Substitutions in a nanobody against phosphoglycerate mutase

The target is phosphoglycerate mutase from Streptococcus: MHINNKVWFIRFEPNFQGDKKTILYNKSSGELYEVSEIYFHFLESIRNKKSCQDALKQRYNTENIDIEKIIQQIKGNLLNLGVILND

The starting nanobody, numbered sequentially along its chain, is: QVQLVESGGGLVQPGGSLRLSCAASGFTFSKFFMNWVRQPPGKGLEWVSGISGDGNITVYADSVEGRFTIIRDNDKKMVYLQMTSLKTEDTAVYYCAKDILALLSSSGSGGSHEGQGTQVTVSS

The two are predicted to dock like this:
């Protein structure tokens, strides 16, 4: 997987209206999406070629959460939008 | 403005069935994974199921797999949870969410944008 940087601009906003948000902007269509901070950490793990599971477990209490299913949801959304592409 | 309105909850005996509904508005519904989460009495939120924007990918928590079915209707902007073989452990307030899983562990800041939820009570 790799980020489609030709089409998409990704920006982390640490204080967007009192919340941490990830901005996904399609430079071609002008579409803009506000998603939670966890999308940024997922995208950073792809950019740095590191484990998404390890990156999220370091930041979140995952004792009672199936983190792999959360990762599949984030991945599915980003693939569906075209923000990430399969190699 | 994002709005999610849940309905269809109720009181049911163990082994029974219910179908929950979620009406969505205020965003491009078909482009997003939709989720069901639940909050059992005295416990934190628990992810239940998710469905991709086109409906081709469905995922379930182990505790509900084989018993619950998530369905979406993009024309009506609806998400459903068909529940069968209900157990007392399924008793909870059920919420639908665009991105609730991302908010469960980190946001703490309190900006929940989910609806009021719908109560499911499984009791003999």
């Amino acid at each position: 997987m790799h980020i489609n940087n030709k089409v998409w601009f990704i920006r982390f906003e640490p204080n967007f209206q009192g919340d941490k948000k990830t901005i996904l902007y399609n430079k071609s269509s002008g579409e803009l999406y506000e998603v939670s901070e966890i999308y940024f950490h997922f995208l950073e793990s792809i950019r740095n070629k590191k484990s998404c599971q390890d990156a999220l477990k370091q930041r979140y209490n995952t004792e009672n959460i199936d983190i792999e299913k959360i990762i599949q949801q984030i991945k599915g959304n980003l693939l569906n939008l075209g923000v990430i592409l399969n190699d | 403005q994002v709005q999610l309105v849940e309905s269809g909850g109720g009181l049911v005996q163990p082994g029974g069935s219910l179908r929950l509904s979620c009406a969505a508005s205020g965003f491009t519904f078909s482009k997003f994974f939709m989720n069901w989460v639940r909050q059992p009495p005295g416990k934190g939120l628990e992810w239940v199921s998710g469905i991709s924007g086109d409906g081709n990918i469905t995922v379930y928590a182990d505790s509900v797999e084989g018993r619950f079915t998530i369905i979406r209707d993009n024309d009506k902007k609806m998400v459903y949870l068909q529940m069968t073989s209900l157990k007392t452990e399924d008793t909870a307030v059920y919420y639908c969410a665009k991105d609730i899983l991302a908010l469960l562990s980190s946001s703490g800041s309190g900006g929940s944008h989910e609806g009021q939820g719908t109560q499911v009570t499984v009791s003999s």

Every structure and outcome here is a computer prediction, with nothing measured in a laboratory.

Problem 1. Binder F33, in the CDR1 loop, rests against the target's helical Q73, G76 and N77, with a backbone hydrogen bond to N77. Does F33R bring about stronger predicted binding than the starting design has?

Solution. No, predicted binding weakens, and the mutant cannot be placed reliably. A flexible, charged arginine probably covers this helix less well than an aromatic ring.

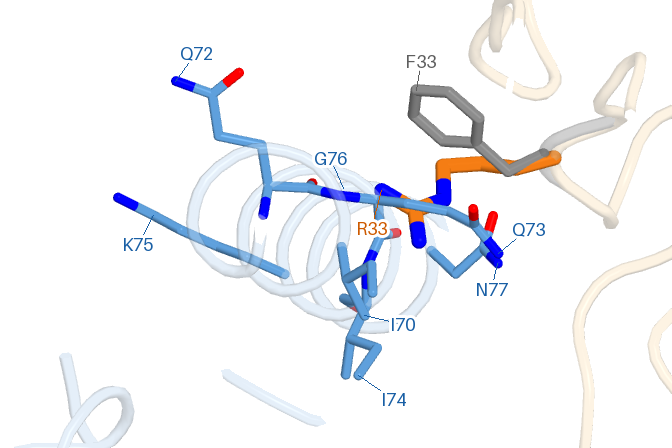
F33R is overlaid on the earlier pose, with the old side chain gray, the new one orange, and target residues including Q73, G76 and N77 blue. Here and below, any dashes link polar atoms that lie close in one sampled model; only those that persist from model to model count as bonds in the text.

Problem 2. Binder S30, in CDR1, only grazes target N80. Does S30N reduce predicted binding?

Solution. No, it is expected to hold. N30 also just brushes N80. Binder W47 and L103 gain contact with target I65, while binder D62 loses both a salt bridge to target K69 and an approach to like-charged D66. These shifts may cancel, and S30 stays.

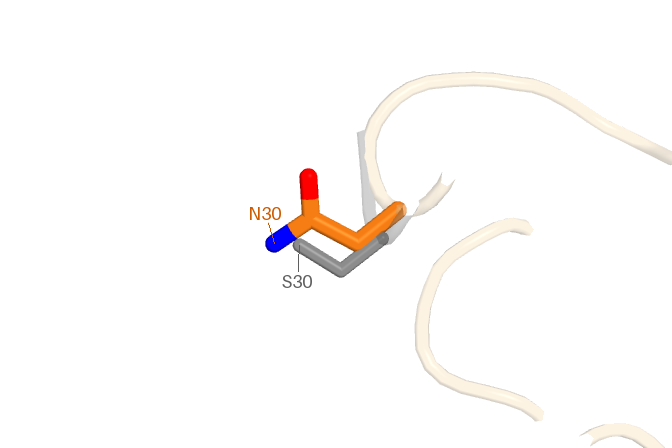
S30N is shown with no target residue near enough to draw.

Problem 3. In CDR3, binder D99 hydrogen-bonds to the backbone and side chain of target S36 and touches Y39, while binder S106 has no lasting partner. Would the binder bind better or worse after D99Y+S106N?

Solution. Worse, by prediction, with no dependable pose. Losing aspartate's hydrogen bonds is a plausible cause, but the two substitutions are not separated.

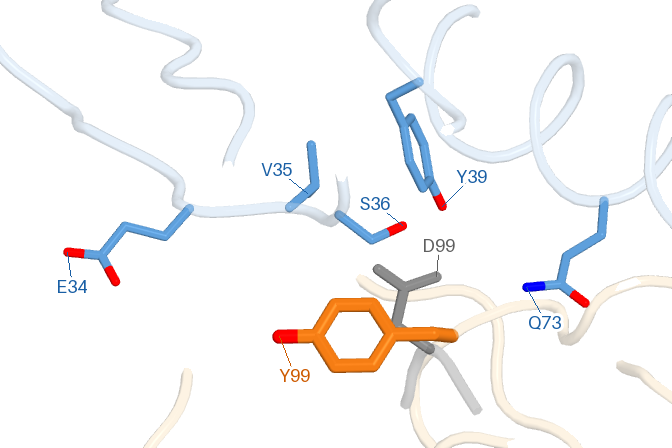
D99Y is overlaid on the earlier pose beside target V35, S36 and Y39.

Problem 4. Binder F33 lies along target Q73, G76 and N77, and binder S105 in CDR3 skims target Y60. Does F33I+S105V bring about stronger predicted binding than that of the running best?

Solution. No, modelled binding weakens and the placement is uncertain. Branched isoleucine may be a poor replacement for a flat ring, though S105V could contribute.

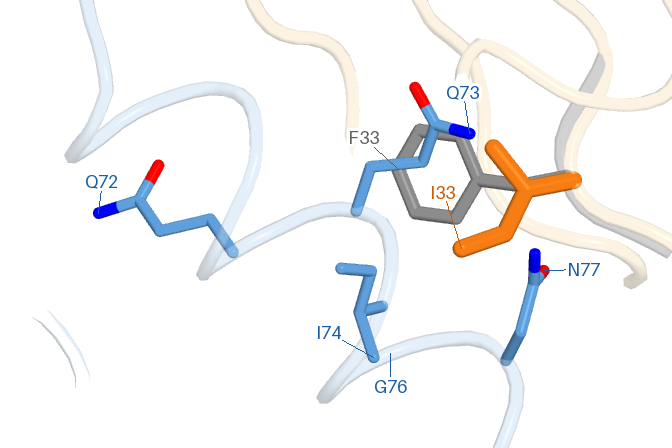
F33I is overlaid on the earlier pose near target Q73, G76 and N77.

Problem 5. Binder F32, in CDR1, sits against the target's strand residues Y33 and V35. Does F32L reduce predicted binding?

Solution. Yes, it reduces it, and no clear pose emerges. Leucine is also hydrophobic, which suggests that the ring's size and shape matter here.

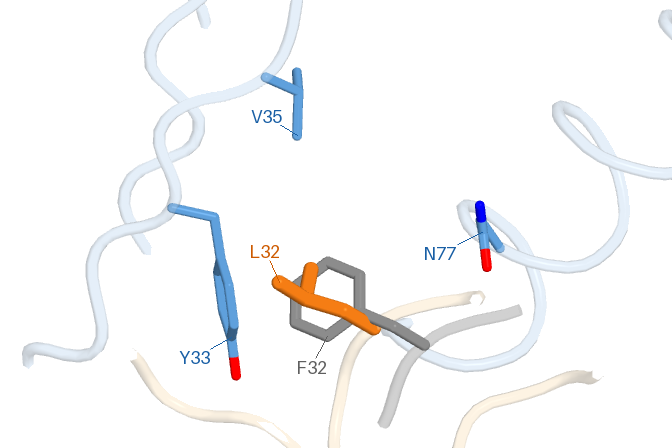
F32L is shown with target Y33, V35 and N77.

Problem 6. Binder I100, in CDR3, makes no consistent target contact. Would the binder bind better or worse after I100M?

Solution. Better, by prediction. M100 reaches the target's helical I70 and Q73, perhaps because a side chain unbranched near the backbone fits more easily. Binder F32 gains target N77, although binder F33 leaves target G76 and binder Y60 loses its backbone hydrogen bond to target K69. This mutant becomes the running best.

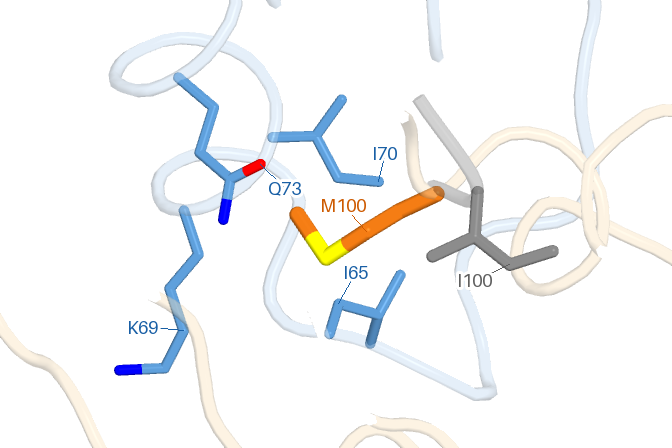
I100M is shown with target I65, K69, I70 and Q73.

Problem 7. Binder F33 now touches target Q73 and N77 and retains its backbone hydrogen bond to N77. Does F33W bring about stronger predicted binding?

Solution. Yes, stronger binding is predicted. W33 keeps Q73 and the hydrogen bond, though not the packing against N77, and binder L104 gains target T62. The broader ring may seat the binder better on the helix. F33W is carried forward with I100M.

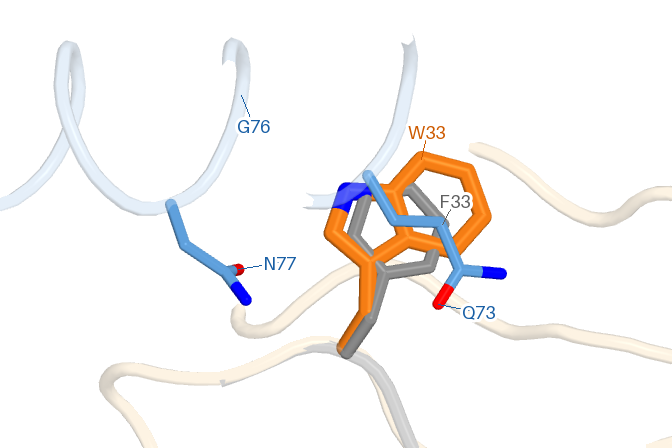
F33W is shown with target Q73, G76 and N77.

Problem 8. Binder G111, late in CDR3, has no regular partner on the target. Does G111A reduce predicted binding?

Solution. No, computed binding holds. Alanine finds no partner either, so its methyl group probably matters little. The running best keeps G111.

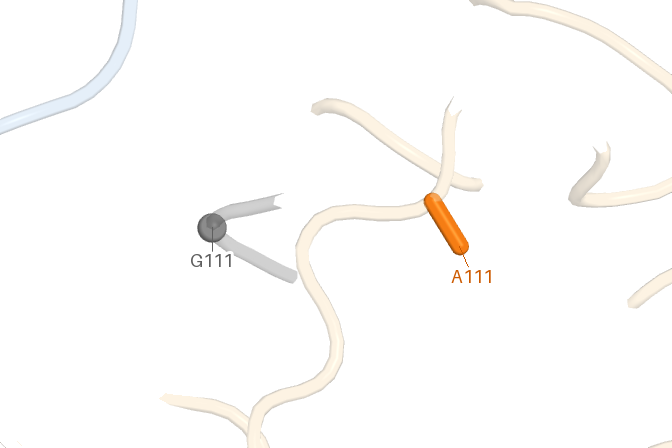
G111A is shown with the old binder overlaid on the new pose and no target residue in range.

Problem 9. Binder K31, in CDR1, touches target L81 and makes a backbone hydrogen bond to N80. Binder L104, in CDR3, nestles among target Y60, T62, I67 and I70, bonding backbone to backbone with N61. Would binding be better or worse after K31M+L104A?

Solution. Far worse in the prediction, which settles on no pose. Alanine probably leaves leucine's niche underfilled, but K31M may share responsibility.

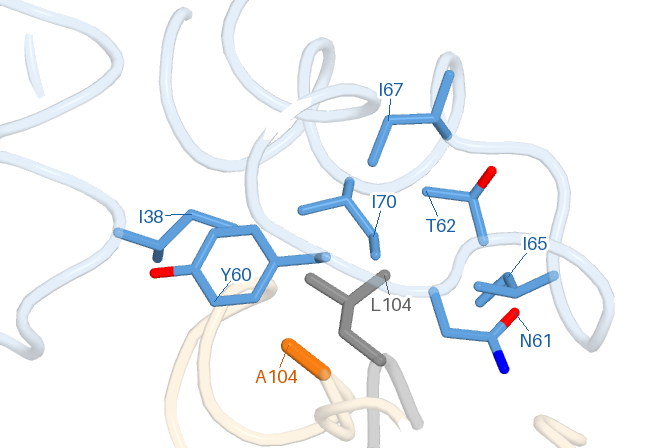
L104A is overlaid on the earlier pose among target Y60, T62, I67 and I70.

Problem 10. Binder L104 occupies the niche lined by target Y60, T62, I67 and I70. Does L104Y bring about stronger predicted binding than that of the running best?

Solution. No, predicted binding weakens greatly, and the pose is unreliable. This lone substitution shows that the position is sensitive. Tyrosine's rigid ring and hydroxyl likely fit badly where leucine sits comfortably.

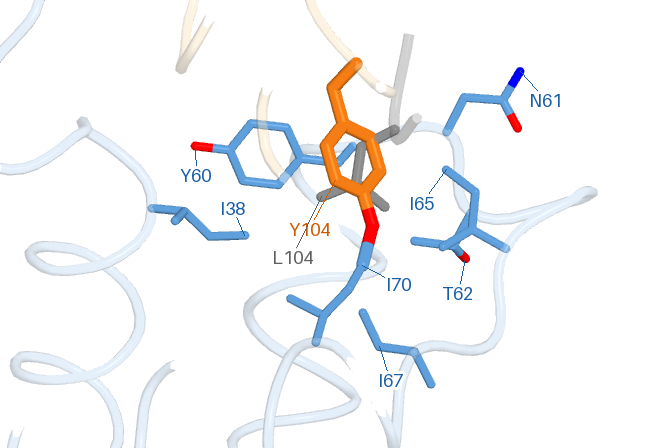
L104Y is shown with target Y60, N61, T62, I67 and I70.

Problem 11. Binder F32 now lies between the target's strand residues Y33 and V35 and its helical N77 and L81. Does F32R reduce predicted binding?

Solution. Yes, sharply, leaving no trustworthy placement. Arginine presumably gives up the ring's fit while bringing a charge into largely nonpolar surroundings.

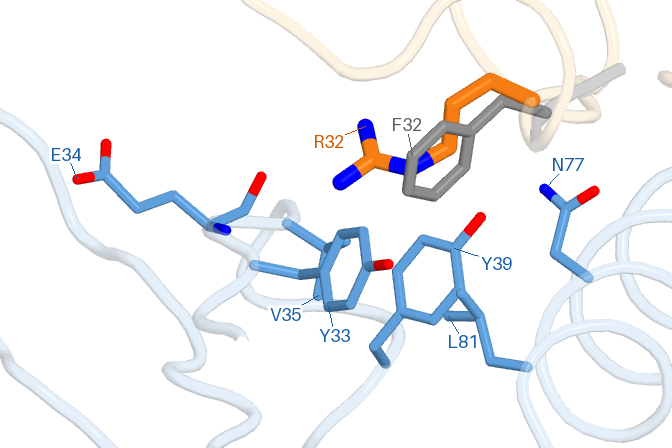
F32R is overlaid on the earlier pose among target Y33, V35, N77 and L81.

Problem 12. Binder F32 contacts target Y33, V35, N77 and L81, whereas binder G108 in CDR3 has no stable contact. Would the binder bind better or worse after F32Y+G108S?

Solution. Much worse, as modelled. Y32 retains only target N77, and S108 gains no partner. The lost packing suggests that the site cannot accommodate an added hydroxyl, although an effect of G108S is not excluded.

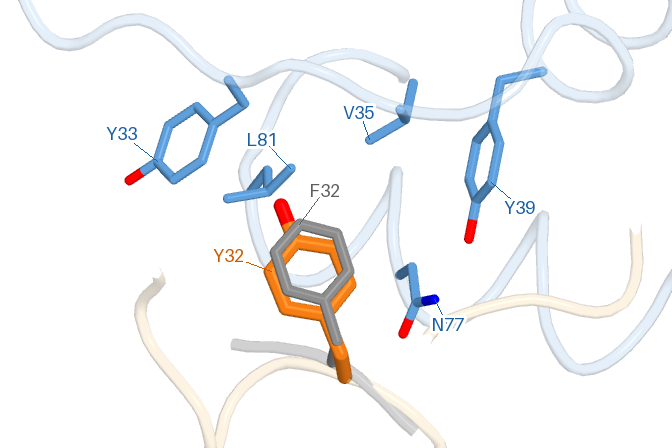
F32Y is shown with target Y33, V35, Y39, N77 and L81.

Problem 13. The ring of binder F32 spans the target from Y33 and V35 to N77 and L81. Does F32Q bring about stronger predicted binding?

Solution. No, computed binding falls steeply, and the mutant's position is unresolved. A flexible, polar amide probably cannot reproduce the ring's nonpolar packing.

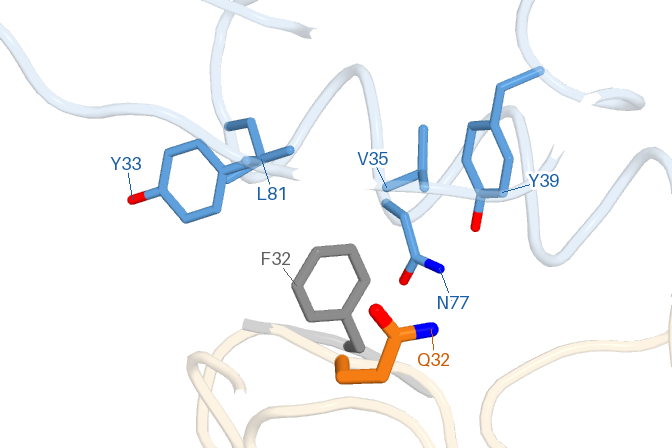
F32Q is overlaid on the earlier pose near target Y33, V35, N77 and L81.

Problem 14. Binder N35, at the edge of CDR1, hydrogen-bonds to target Q73. Does N35Y reduce predicted binding?

Solution. Yes, by a wide margin. Y35 presses against Q73 without the hydrogen bond. Binder W33 gains packing with target N77, but binder W47 and L103 lose target I65, and binder L104 loses target T62. The bulky ring may lever the binder away from that target loop.

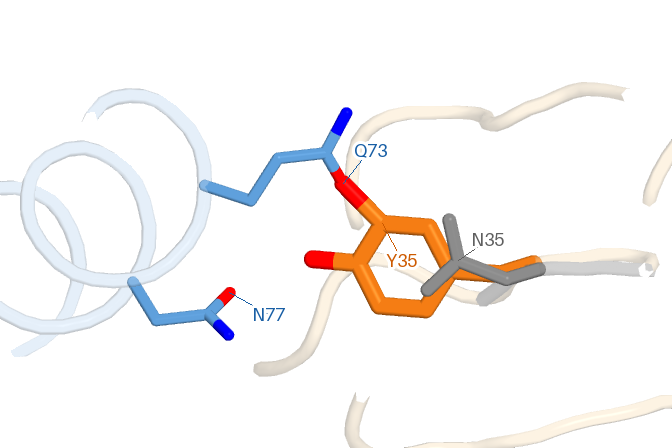
N35Y is shown with target Q73 and N77.

Problem 15. Binder K98, at the base of CDR3, hydrogen-bonds to the backbone of target E34, and binder L104 meets target Y60, T62, I67 and I70. Would binding be better or worse after K98S+L104K?

Solution. Far worse, by prediction, with no settled arrangement. Burying lysine's charge in leucine's niche is probably costly, and serine may be too short to reach E34. Neither effect is isolated.

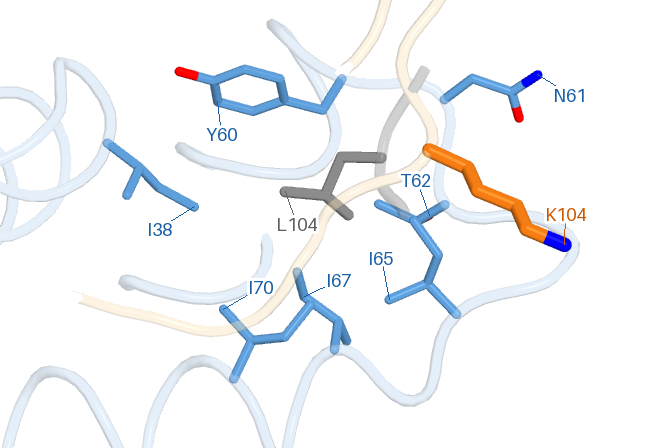
L104K is shown with target Y60, T62, I67 and I70.

Problem 16. Binder F32 touches target Y33, V35, N77 and L81, while binder L103 in CDR3 leans on the target's loop residue I65. Does F32W+L103S bring about stronger predicted binding?

Solution. No, much weaker binding is expected, and no convincing pose appears. Tryptophan may be too large for this site, serine may forfeit the hydrophobic contact with I65, or both.

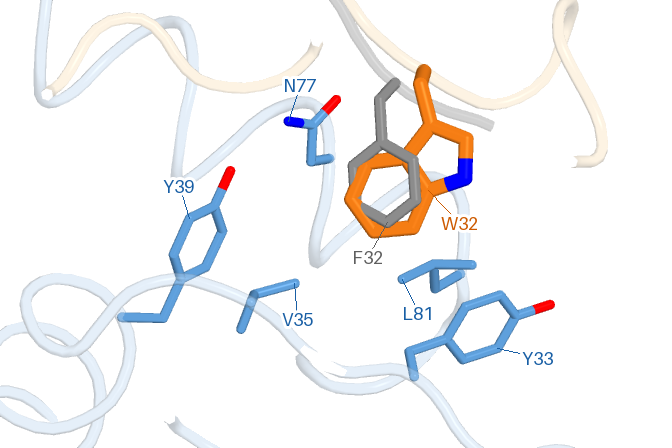
F32W is shown with target Y33, V35, N77 and L81.

Problem 17. Binder T28, in CDR1, lightly brushes target Y33, and binder D99 hydrogen-bonds to target S36. Does T28S+D99Y reduce predicted binding?

Solution. Yes, severely, and the placement is doubtful. Both mutants containing D99Y fare worse, which points to the loss of a small hydrogen-bond acceptor beside S36, although neither tests it alone.

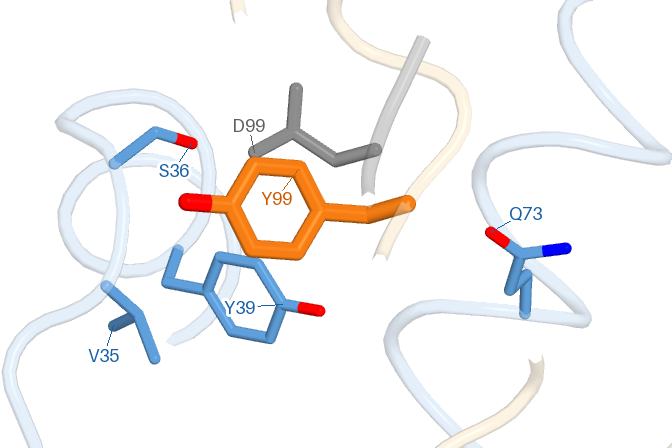
D99Y is shown with target V35, S36, Y39 and Q73.

Problem 18. Binder G108 lies in CDR3's glycine- and serine-rich stretch, without a persistent target contact. Would the binder bind better or worse after G108T?

Solution. Neither, it is expected to be similar. T108 also lacks a partner, so the position probably lies outside the interface. G108 stays.

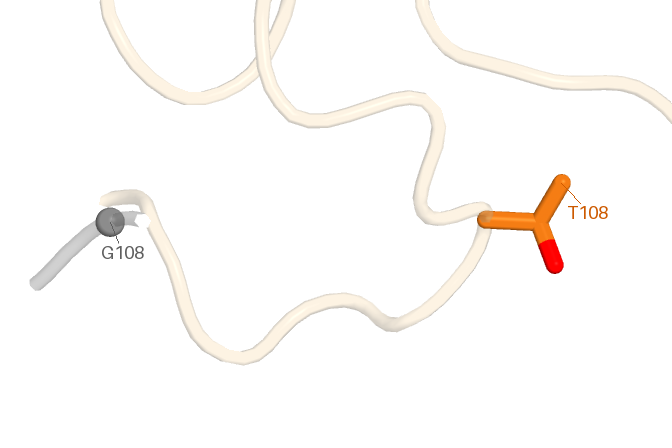
G108T is shown with the old binder overlaid on the new pose and no target residue nearby.

Problem 19. Binder D54, in CDR2, has no sustained target contact, while binder M100 touches target I65, I70 and Q73. Does D54N+M100P bring about stronger predicted binding than that of the running best?

Solution. Yes, stronger binding is predicted, and both substitutions are kept. N54 remains unengaged, while P100 fits against target Y39, I70 and I74. Binder D99 regains a hydrogen bond to the backbone of target S36, and both it and binder L101 now pack against that serine. Binder F32 loses target V35, and binder K98 loses its bond to target E34. Proline may hold CDR3 in a favorable shape, but its share cannot be separated from that of D54N.

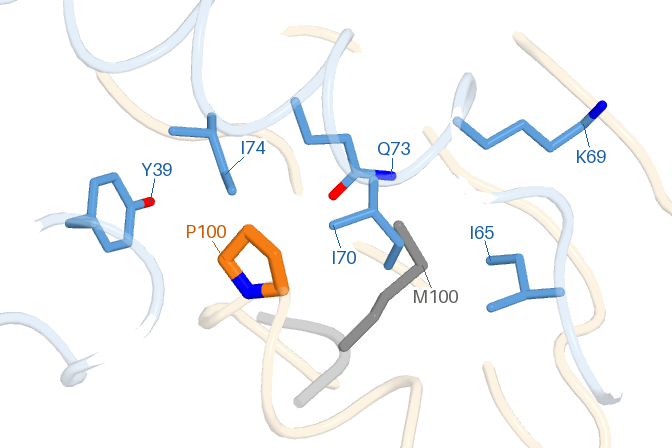
M100P is shown with target Y39, I65, I70, Q73 and I74.

The overall best design is F33W+D54N+I100P relative to the start, and it is predicted to bind far better, with a confidently modelled interface. Its sequence is: QVQLVESGGGLVQPGGSLRLSCAASGFTFSKFWMNWVRQPPGKGLEWVSGISGNGNITVYADSVEGRFTIIRDNDKKMVYLQMTSLKTEDTAVYYCAKDPLALLSSSGSGGSHEGQGTQVTVSS

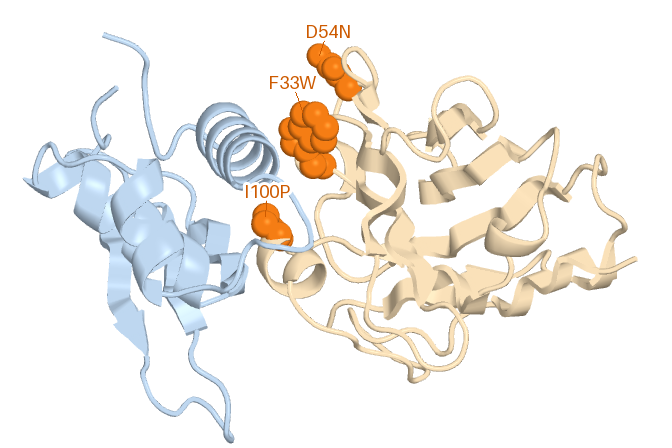
The final complex is shown with the target pale blue, the binder pale orange, and side chains that differ from the start as orange spheres.

The predictions favor a binder that covers the target's helix around Q73 and N77 while reaching the neighboring strand and loop. In CDR1, they favor phenylalanine at binder position 32, against target Y33, N77 and L81, and tryptophan at 33, against target Q72 and Q73. Binder N35 supplies a compact hydrogen-bond partner for target Q73. Binder K31 adds contacts with target N80 and L81, as does framework W47 with target I65 and K69.

In CDR3, they favor aspartate at 99 for bonding to target S36, and a nonpolar residue at 100 that reaches target I70, either methionine or, better when paired with D54N, proline. Binder L101, L103 and L104 together cover target Y60, T62, I65 and I70.

The predictions argue against replacing binder F32 or L104, even with other hydrophobic residues, against giving up the aromatic ring at 33, and against tyrosine at 35 or, less certainly, 99. The substitutions tried alone at peripheral positions 30, 108 and 111 make little predicted difference.